# Side-chain replacements in a minibinder against a cAMP-binding domain

The target was the cAMP-binding domain of CRP or of a regulatory subunit of cAMP-dependent protein kinases, from Rhodobacterales.

Target sequence: MLLSMMSESARAALLQRSAPISFGPGEAIFTEGSPGETMIFVQDGRVEISRMTMGGRRSVLNHVGPGEVLGEVALLDGQGRSADAIALSEVTGRVVHRRDVLAFVAAAPESTLMLIAELCSKVRNASDMFSIQSETHAPTRLAQCLLRLGEKWGVAGENGAVRIPGKFSQSDLGAFSGLARENVNRHLRGWASDRVVTLEPDALMLHRPDVLARLAEGTD

Starting minibinder: SEEKKKKMAEFEKKMVIEQLKQARELKKNASGEYKAHLDLIIVSLELILKMLNSGNASSDMVKELYDYIMELRFFLNLIAEVQSQ

Folding the sequences together gives this model.
Amino acid sequence: MLLSMMSESARAALLQRSAPISFGPGEAIFTEGSPGETMIFVQDGRVEISRMTMGGRRSVLNHVGPGEVLGEVALLDGQGRSADAIALSEVTGRVVHRRDVLAFVAAAPESTLMLIAELCSKVRNASDMFSIQSETHAPTRLAQCLLRLGEKWGVAGENGAVRIPGKFSQSDLGAFSGLARENVNRHLRGWASDRVVTLEPDALMLHRPDVLARLAEGTD
Amino acid sequence: SEEKKKKMAEFEKKMVIEQLKQARELKKNASGEYKAHLDLIIVSLELILKMLNSGNASSDMVKELYDYIMELRFFLNLIAEVQSQ
Repeated sequence: MLLSMMSESARAALLQRSAPISFGPGEAIFTEGSPGETMIFVQDGRVEISRMTMGGRRSVLNHVGPGEVLGEVALLDGQGRSADAIALSEVTGRVVHRRDVLAFVAAAPESTLMLIAELCSKVRNASDMFSIQSETHAPTRLAQCLLRLGEKWGVAGENGAVRIPGKFSQSDLGAFSGLARENVNRHLRGWASDRVVTLEPDALMLHRPDVLARLAEGTD
Repeated sequence: SEEKKKKMAEFEKKMVIEQLKQARELKKNASGEYKAHLDLIIVSLELILKMLNSGNASSDMVKELYDYIMELRFFLNLIAEVQSQ
């Protein structure tokens, strides 16, 4: 986590240059194209990063959680927000103006290494999502998306199962995978029948992540 | 329009190729974690270029990934300047 990796003096300086902020479920934190001169450090909650495609479909780029940052791309001049950020739960955090981030980097250069680590994580995530969306085989792509969700948000269950807390619709999974809702529904129905994946009111259950892993590798 | 999309993709390719050239040059004398960060940048730019060449790249996804890469480059340059003083 970014704050936990910082020196005590660097963390104190960041907290002095930031203000508390909060959002309720469904509240927009920022919207695509709006001015972006702040960075938000997430302390608690879950945030969806998404964009509307030319065809009017929602495409989910990331889910951001505690210890991560939002809007760090807006540190560069002349760029609006690249995506929407929507609270999926109660979200709390701290907001920092771009000017104060740059002053912080100048005053505590070792803290820039921690920001670089966070940016590397963002680059890896964006690259992974980009690669998934290049996959043309729908069940492979969907399996890849589900395994990624399980890796970041999943809780280990019995017999190797993974429980992903949260309310997921077939439309949400379509937005994650770049698949039409009907396509997602078709594969989820088959996987539910085979007890591989079930979509429950408060969780997405990966009963057989080993089966999903084989599909994700393109061997099945 | 299709013509506008094609010109945008060619412009994006030129930007990516230039950034690859710069990152590869910097890597020649890089070591440690700095080299690892440049490797990540290079691999990610290569992915963008591959997708642009295939004609199937989402412009929104290219922009998202490219913007993160440029931000990472900015902070790597900043660190290098601070450490050289």

All structures and binding effects here were computed rather than measured, and may be mistaken.

1. E71A+V82I gave a better predicted binder than the starting design. Both positions lay in the binder's third helix. Glu71 had rested against the target's Val73, Leu76 and Leu119, whereas alanine only grazed that area. Val82 had hardly reached target Pro109, but isoleucine packed against target Val105 and Ala106. Removing a charge from nonpolar surroundings and adding hydrophobic contact could each have helped, and this variant could not separate them. It became the incumbent, the design on which further replacements were made.

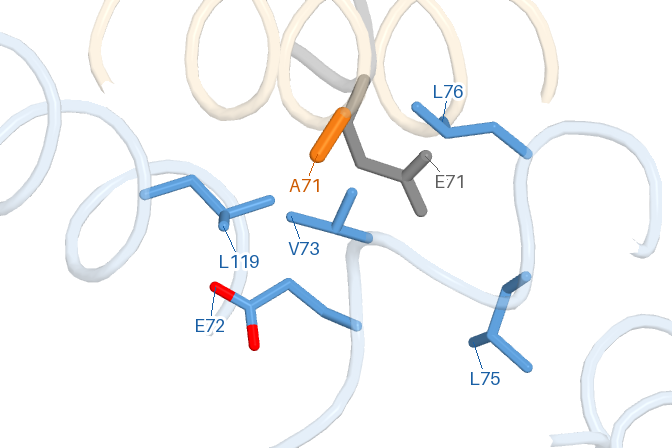
E71A near target Val73, Leu76 and Leu119, with the old side chain in gray, the new one in orange and target residues in blue. The close-ups each come from a single predicted structure, whose polar contacts are dashed; the discussion ignores those that don't recur across predictions.

2. L47T made a poorer predicted binder than the incumbent and was dropped. Leu47, in the binder's second helix, had lain across target Ser127 and Phe130, and threonine kept only the Phe130 contact. A shorter, more polar side chain probably covered this surface less well.

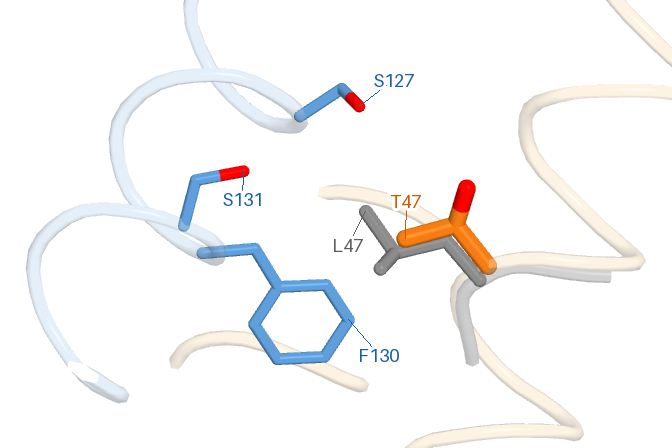
L47T beside target Ser127, Phe130 and Ser131.

3. K4T left predicted binding about the same, and the incumbent stayed. Position 4, in the binder's first helix, made no lasting contact with the target as either lysine or threonine, which fitted the lack of effect.

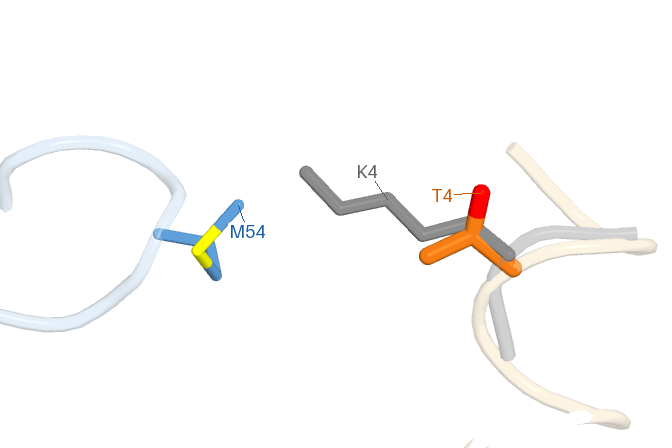
K4T shown with target Met54.

4. With M61I, the design was a far poorer predicted binder, so methionine was retained. In the binder's third helix, both side chains touched target Met129, Phe130 and Gln133, and the contacts therefore did not explain the loss. One possibility was that isoleucine, which branches next to the backbone, fitted this spot awkwardly.

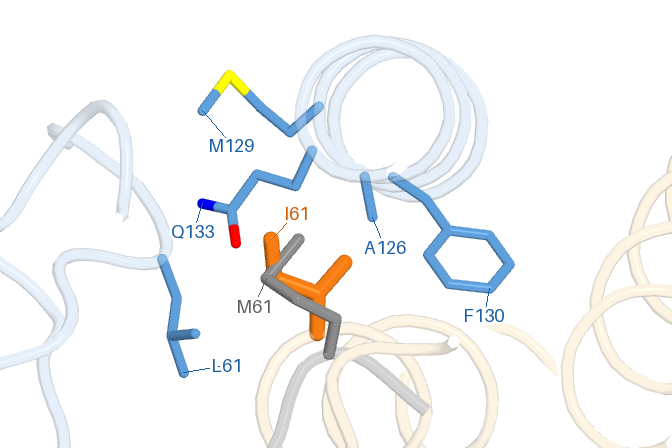
M61I among target Leu61, Met129, Phe130 and Gln133.

5. H37F+A71I produced a far poorer predicted binder and was discarded. In the incumbent, His37 of the second helix had sat against target Ile116 and Cys120, and Ala71 had lightly brushed target Glu72, Leu76 and Leu119. The variant could not be placed reliably on the target, so its contacts were unknown. Both replacements added bulk and might have crowded the interface, but neither could be blamed individually.

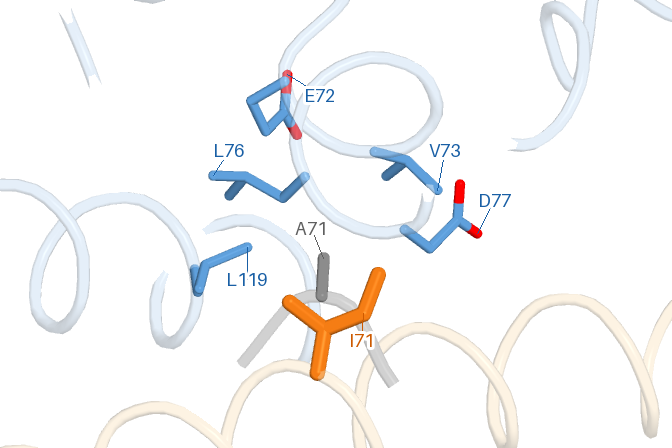
A71I, one of the two replacements, near target Glu72, Val73, Leu76 and Leu119.

6. Y68W was a much poorer predicted binder, and tyrosine stayed. From the binder's third helix, Tyr68 had contacted target Glu72, Lys122, Val123 and Ala126. No dependable binding arrangement emerged with tryptophan. Its larger double ring may not have fitted, and it also lacked the hydroxyl that lets tyrosine hydrogen-bond from its tip.

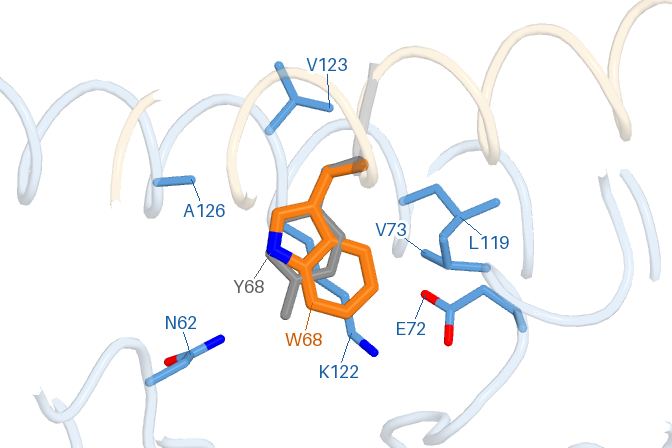
Y68W surrounded by target Asn62, Glu72, Lys122, Val123 and Ala126.

7. M61H yielded a better predicted binder and became the incumbent. The binder's histidine kept methionine's contacts with target Met129, Phe130 and Gln133 and also reached Leu61 on a target strand. Its flat ring may have bridged the target's helix and strand more effectively. Set beside the isoleucine result, this suggested that shape mattered more here than hydrophobicity.

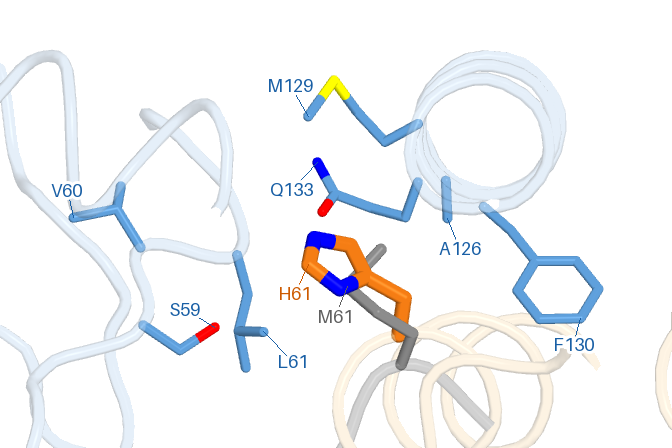
M61H between target Leu61 and Met129, Phe130 and Gln133.

8. L40D+F74E resulted in a far poorer predicted binder and was not kept. Leu40, in the binder's second helix, had covered target Cys120, Val123 and Arg124, while Phe74, in the third, had met target Leu76 and Leu102. The modelled placement of the variant was too uncertain to read. Burying carboxylates against largely nonpolar surfaces is costly because they must shed water, a likely cause, although the share of each replacement was unknown.

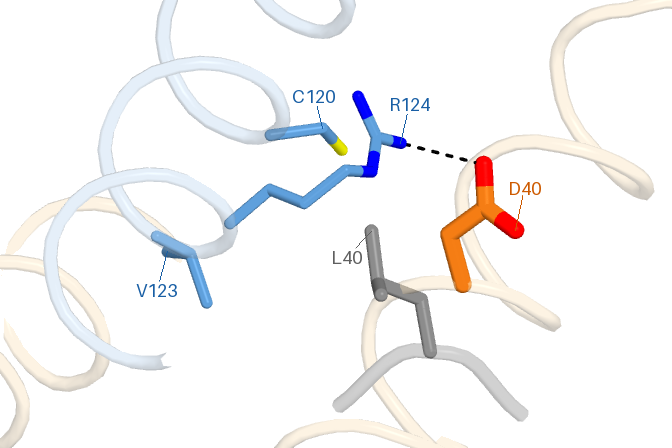
L40D, one of the two replacements, facing target Cys120, Val123 and Arg124.

9. L72F gave a much poorer predicted binder, leaving the incumbent in place. Leu72, in the binder's third helix, had nestled against target Ile116, Leu119 and Cys120. Phenylalanine kept these partners and added Val123. However, binder His37 lost target Cys120, and binder Tyr68 lost target Ala126 and a hydrogen bond to target Asn62. The ring apparently disturbed its neighbours, which outweighed the extra contact.

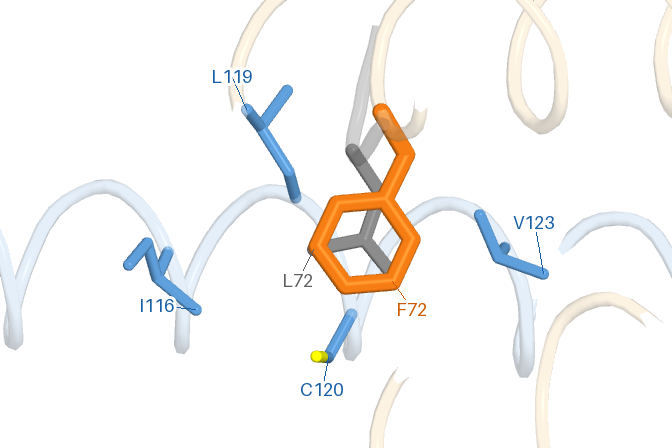
L72F against target Ile116, Leu119, Cys120 and Val123.

10. After I48A, the design was a far poorer predicted binder, and isoleucine was retained. Ile48, in the binder's second helix, had only skimmed target Phe130, and alanine actually packed against it. The losses lay elsewhere: binder Leu65 left target Ser127, and binder Tyr68 left target Val123 and Ala126. Isoleucine may have served as a support that held the binder's helices in register.

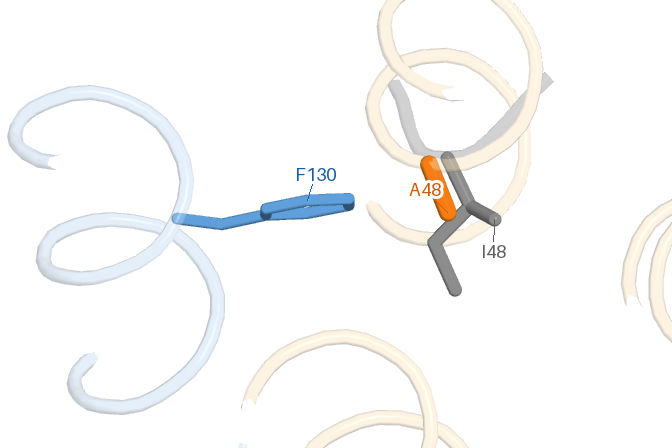
I48A next to target Phe130.

11. L47V+A57P made a much poorer predicted binder and was set aside. Like threonine earlier, valine at binder position 47 kept target Phe130 but lost Ser127. Ala57, in the loop before the third helix, had touched target Phe130, whereas proline found no stable partner. The hydrogen bond from binder Ser44 to target Ser127 also disappeared. Shorter reach, a constrained loop or both could have been responsible.

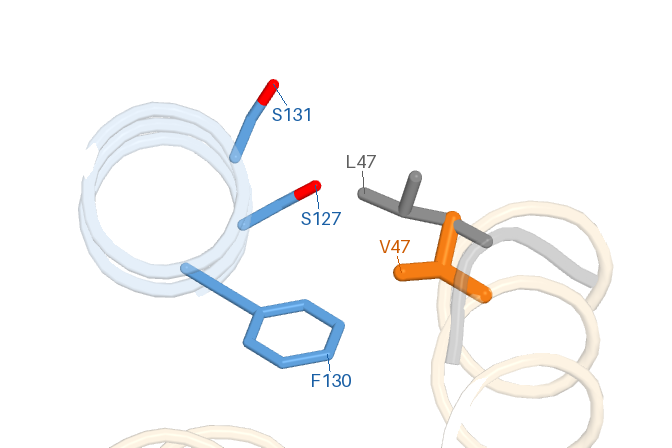
L47V, one of the two replacements, beside target Ser127, Phe130 and Ser131.

12. L65V was a poorer predicted binder, so leucine stayed. From the binder's third helix, Leu65 had spanned target Val123, Ala126, Ser127 and Phe130. Valine reached only Ala126 and Phe130, and probably left part of this helical face unfilled.

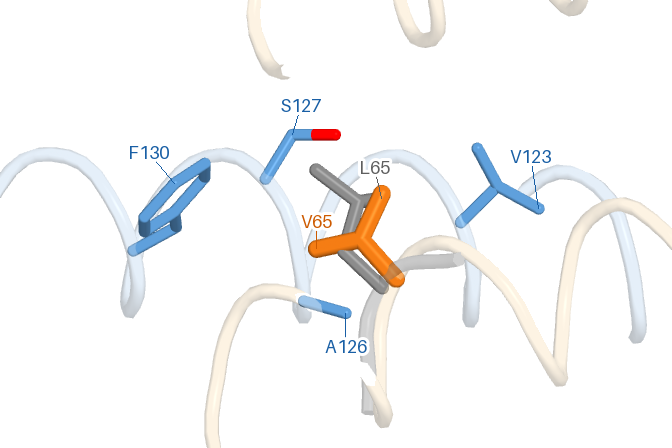
L65V opposite target Val123, Ala126, Ser127 and Phe130.

13. L72M led to a far poorer predicted binder and was dropped. Methionine touched the same target residues as leucine: Ile116, Leu119 and Cys120. Yet the hydrogen bonds from binder Ser44 to target Ser127 and from binder Tyr68 to target Asn62 were both lost. Together with the phenylalanine result, this suggested that leucine's particular shape kept the surrounding interface aligned.

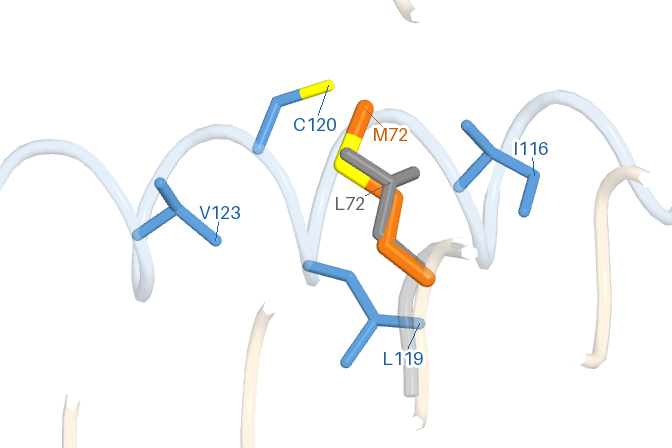
L72M against target Ile116, Leu119, Cys120 and Val123.

14. A71E, which restored the original residue, gave a poorer predicted binder, and alanine was kept. Glutamate again pressed on target Val73, Leu76 and Leu119, while binder Tyr68 lost its hydrogen bond to target Asn62. A carboxylate probably suited this nonpolar patch badly, especially with target Glu72 nearby. This single change supported a contribution from alanine in the first variant, but left the value of Ile82 unresolved.

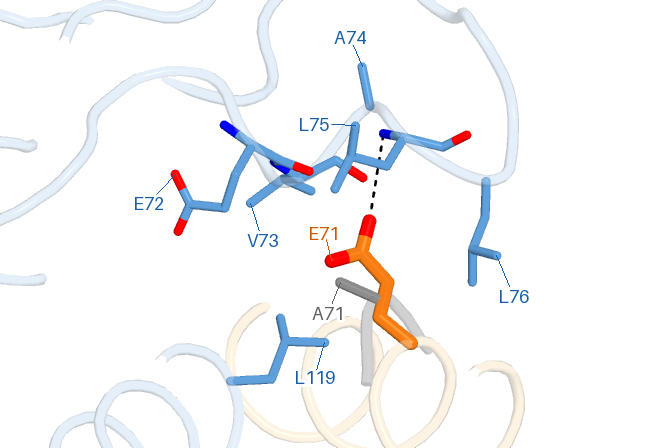
A71E near target Glu72, Val73, Leu76 and Leu119.

15. M70R produced a better predicted binder and became the incumbent. Met70, in the binder's third helix, had scarcely touched target Leu76, whereas arginine lay against target Asp77. Opposite charges may have helped, although no salt bridge was seen. The binder also shifted on the target. Its Glu33 and Tyr34 met target Pro109, and its His37 hydrogen-bonded to that proline's backbone, while its Leu40 left target Cys120 and Val123. The gain may thus have reflected the new placement as much as the arginine contact.

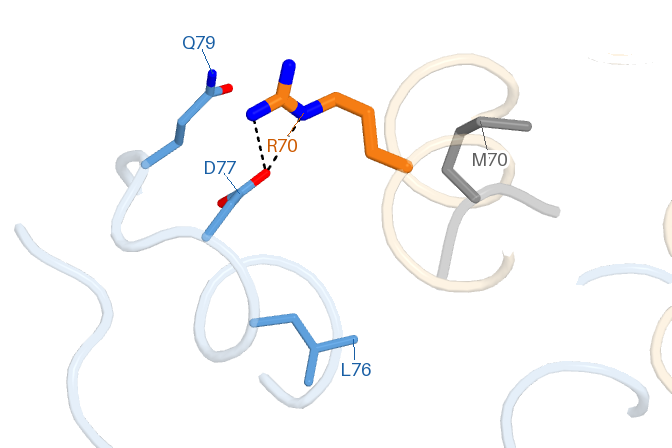
M70R near target Leu76, Asp77 and Gln79.

The best design overall was this last incumbent, carrying M61H+M70R+E71A+V82I. It was a far better predicted binder than the starting design, with a confidently modelled interface.

Final minibinder: SEEKKKKMAEFEKKMVIEQLKQARELKKNASGEYKAHLDLIIVSLELILKMLNSGNASSDHVKELYDYIRALRFFLNLIAEIQSQ

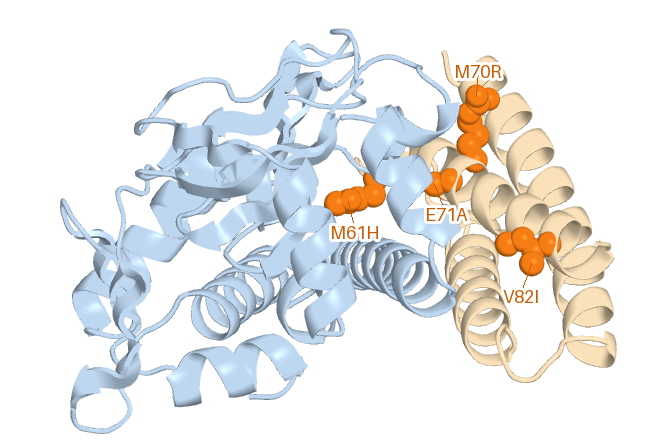
The whole final complex, with the target in pale blue, the binder in pale orange and side chains that differ from the start as orange spheres.

For this target, the predictions favored a well-fitted, mostly nonpolar face laid along its helical residues from Pro109 to Phe130. In the final model, binder His37, Leu40, Ile41, Leu72 and Phe75 covered the region around target Ile116 and Leu119. Binder Leu47, Ile48 and Tyr68 gathered around target Val123, binder Met51 and Val62 met target Phe130, and binder Phe74 reached target Leu76 and Leu102. Charged binder residues lined the edge, with Arg70 at target Asp77 and salt bridges from Asp60 to target Arg57 and from Lys63 to target Glu32.

Among the binder side chains compared, the predictions favored leucine at 47, 65 and 72, isoleucine at 48, histidine at 61, tyrosine at 68, arginine at 70 and a small, uncharged alanine at 71. All but the arginine were tested before the binder shifted, and Leu65 was no longer among the final contacts. The predictions weighed against shortening 47, 48 or 65, placing isoleucine at 61, enlarging 68, reshaping 72, and putting acidic side chains at 71 or at 40 and 74 together.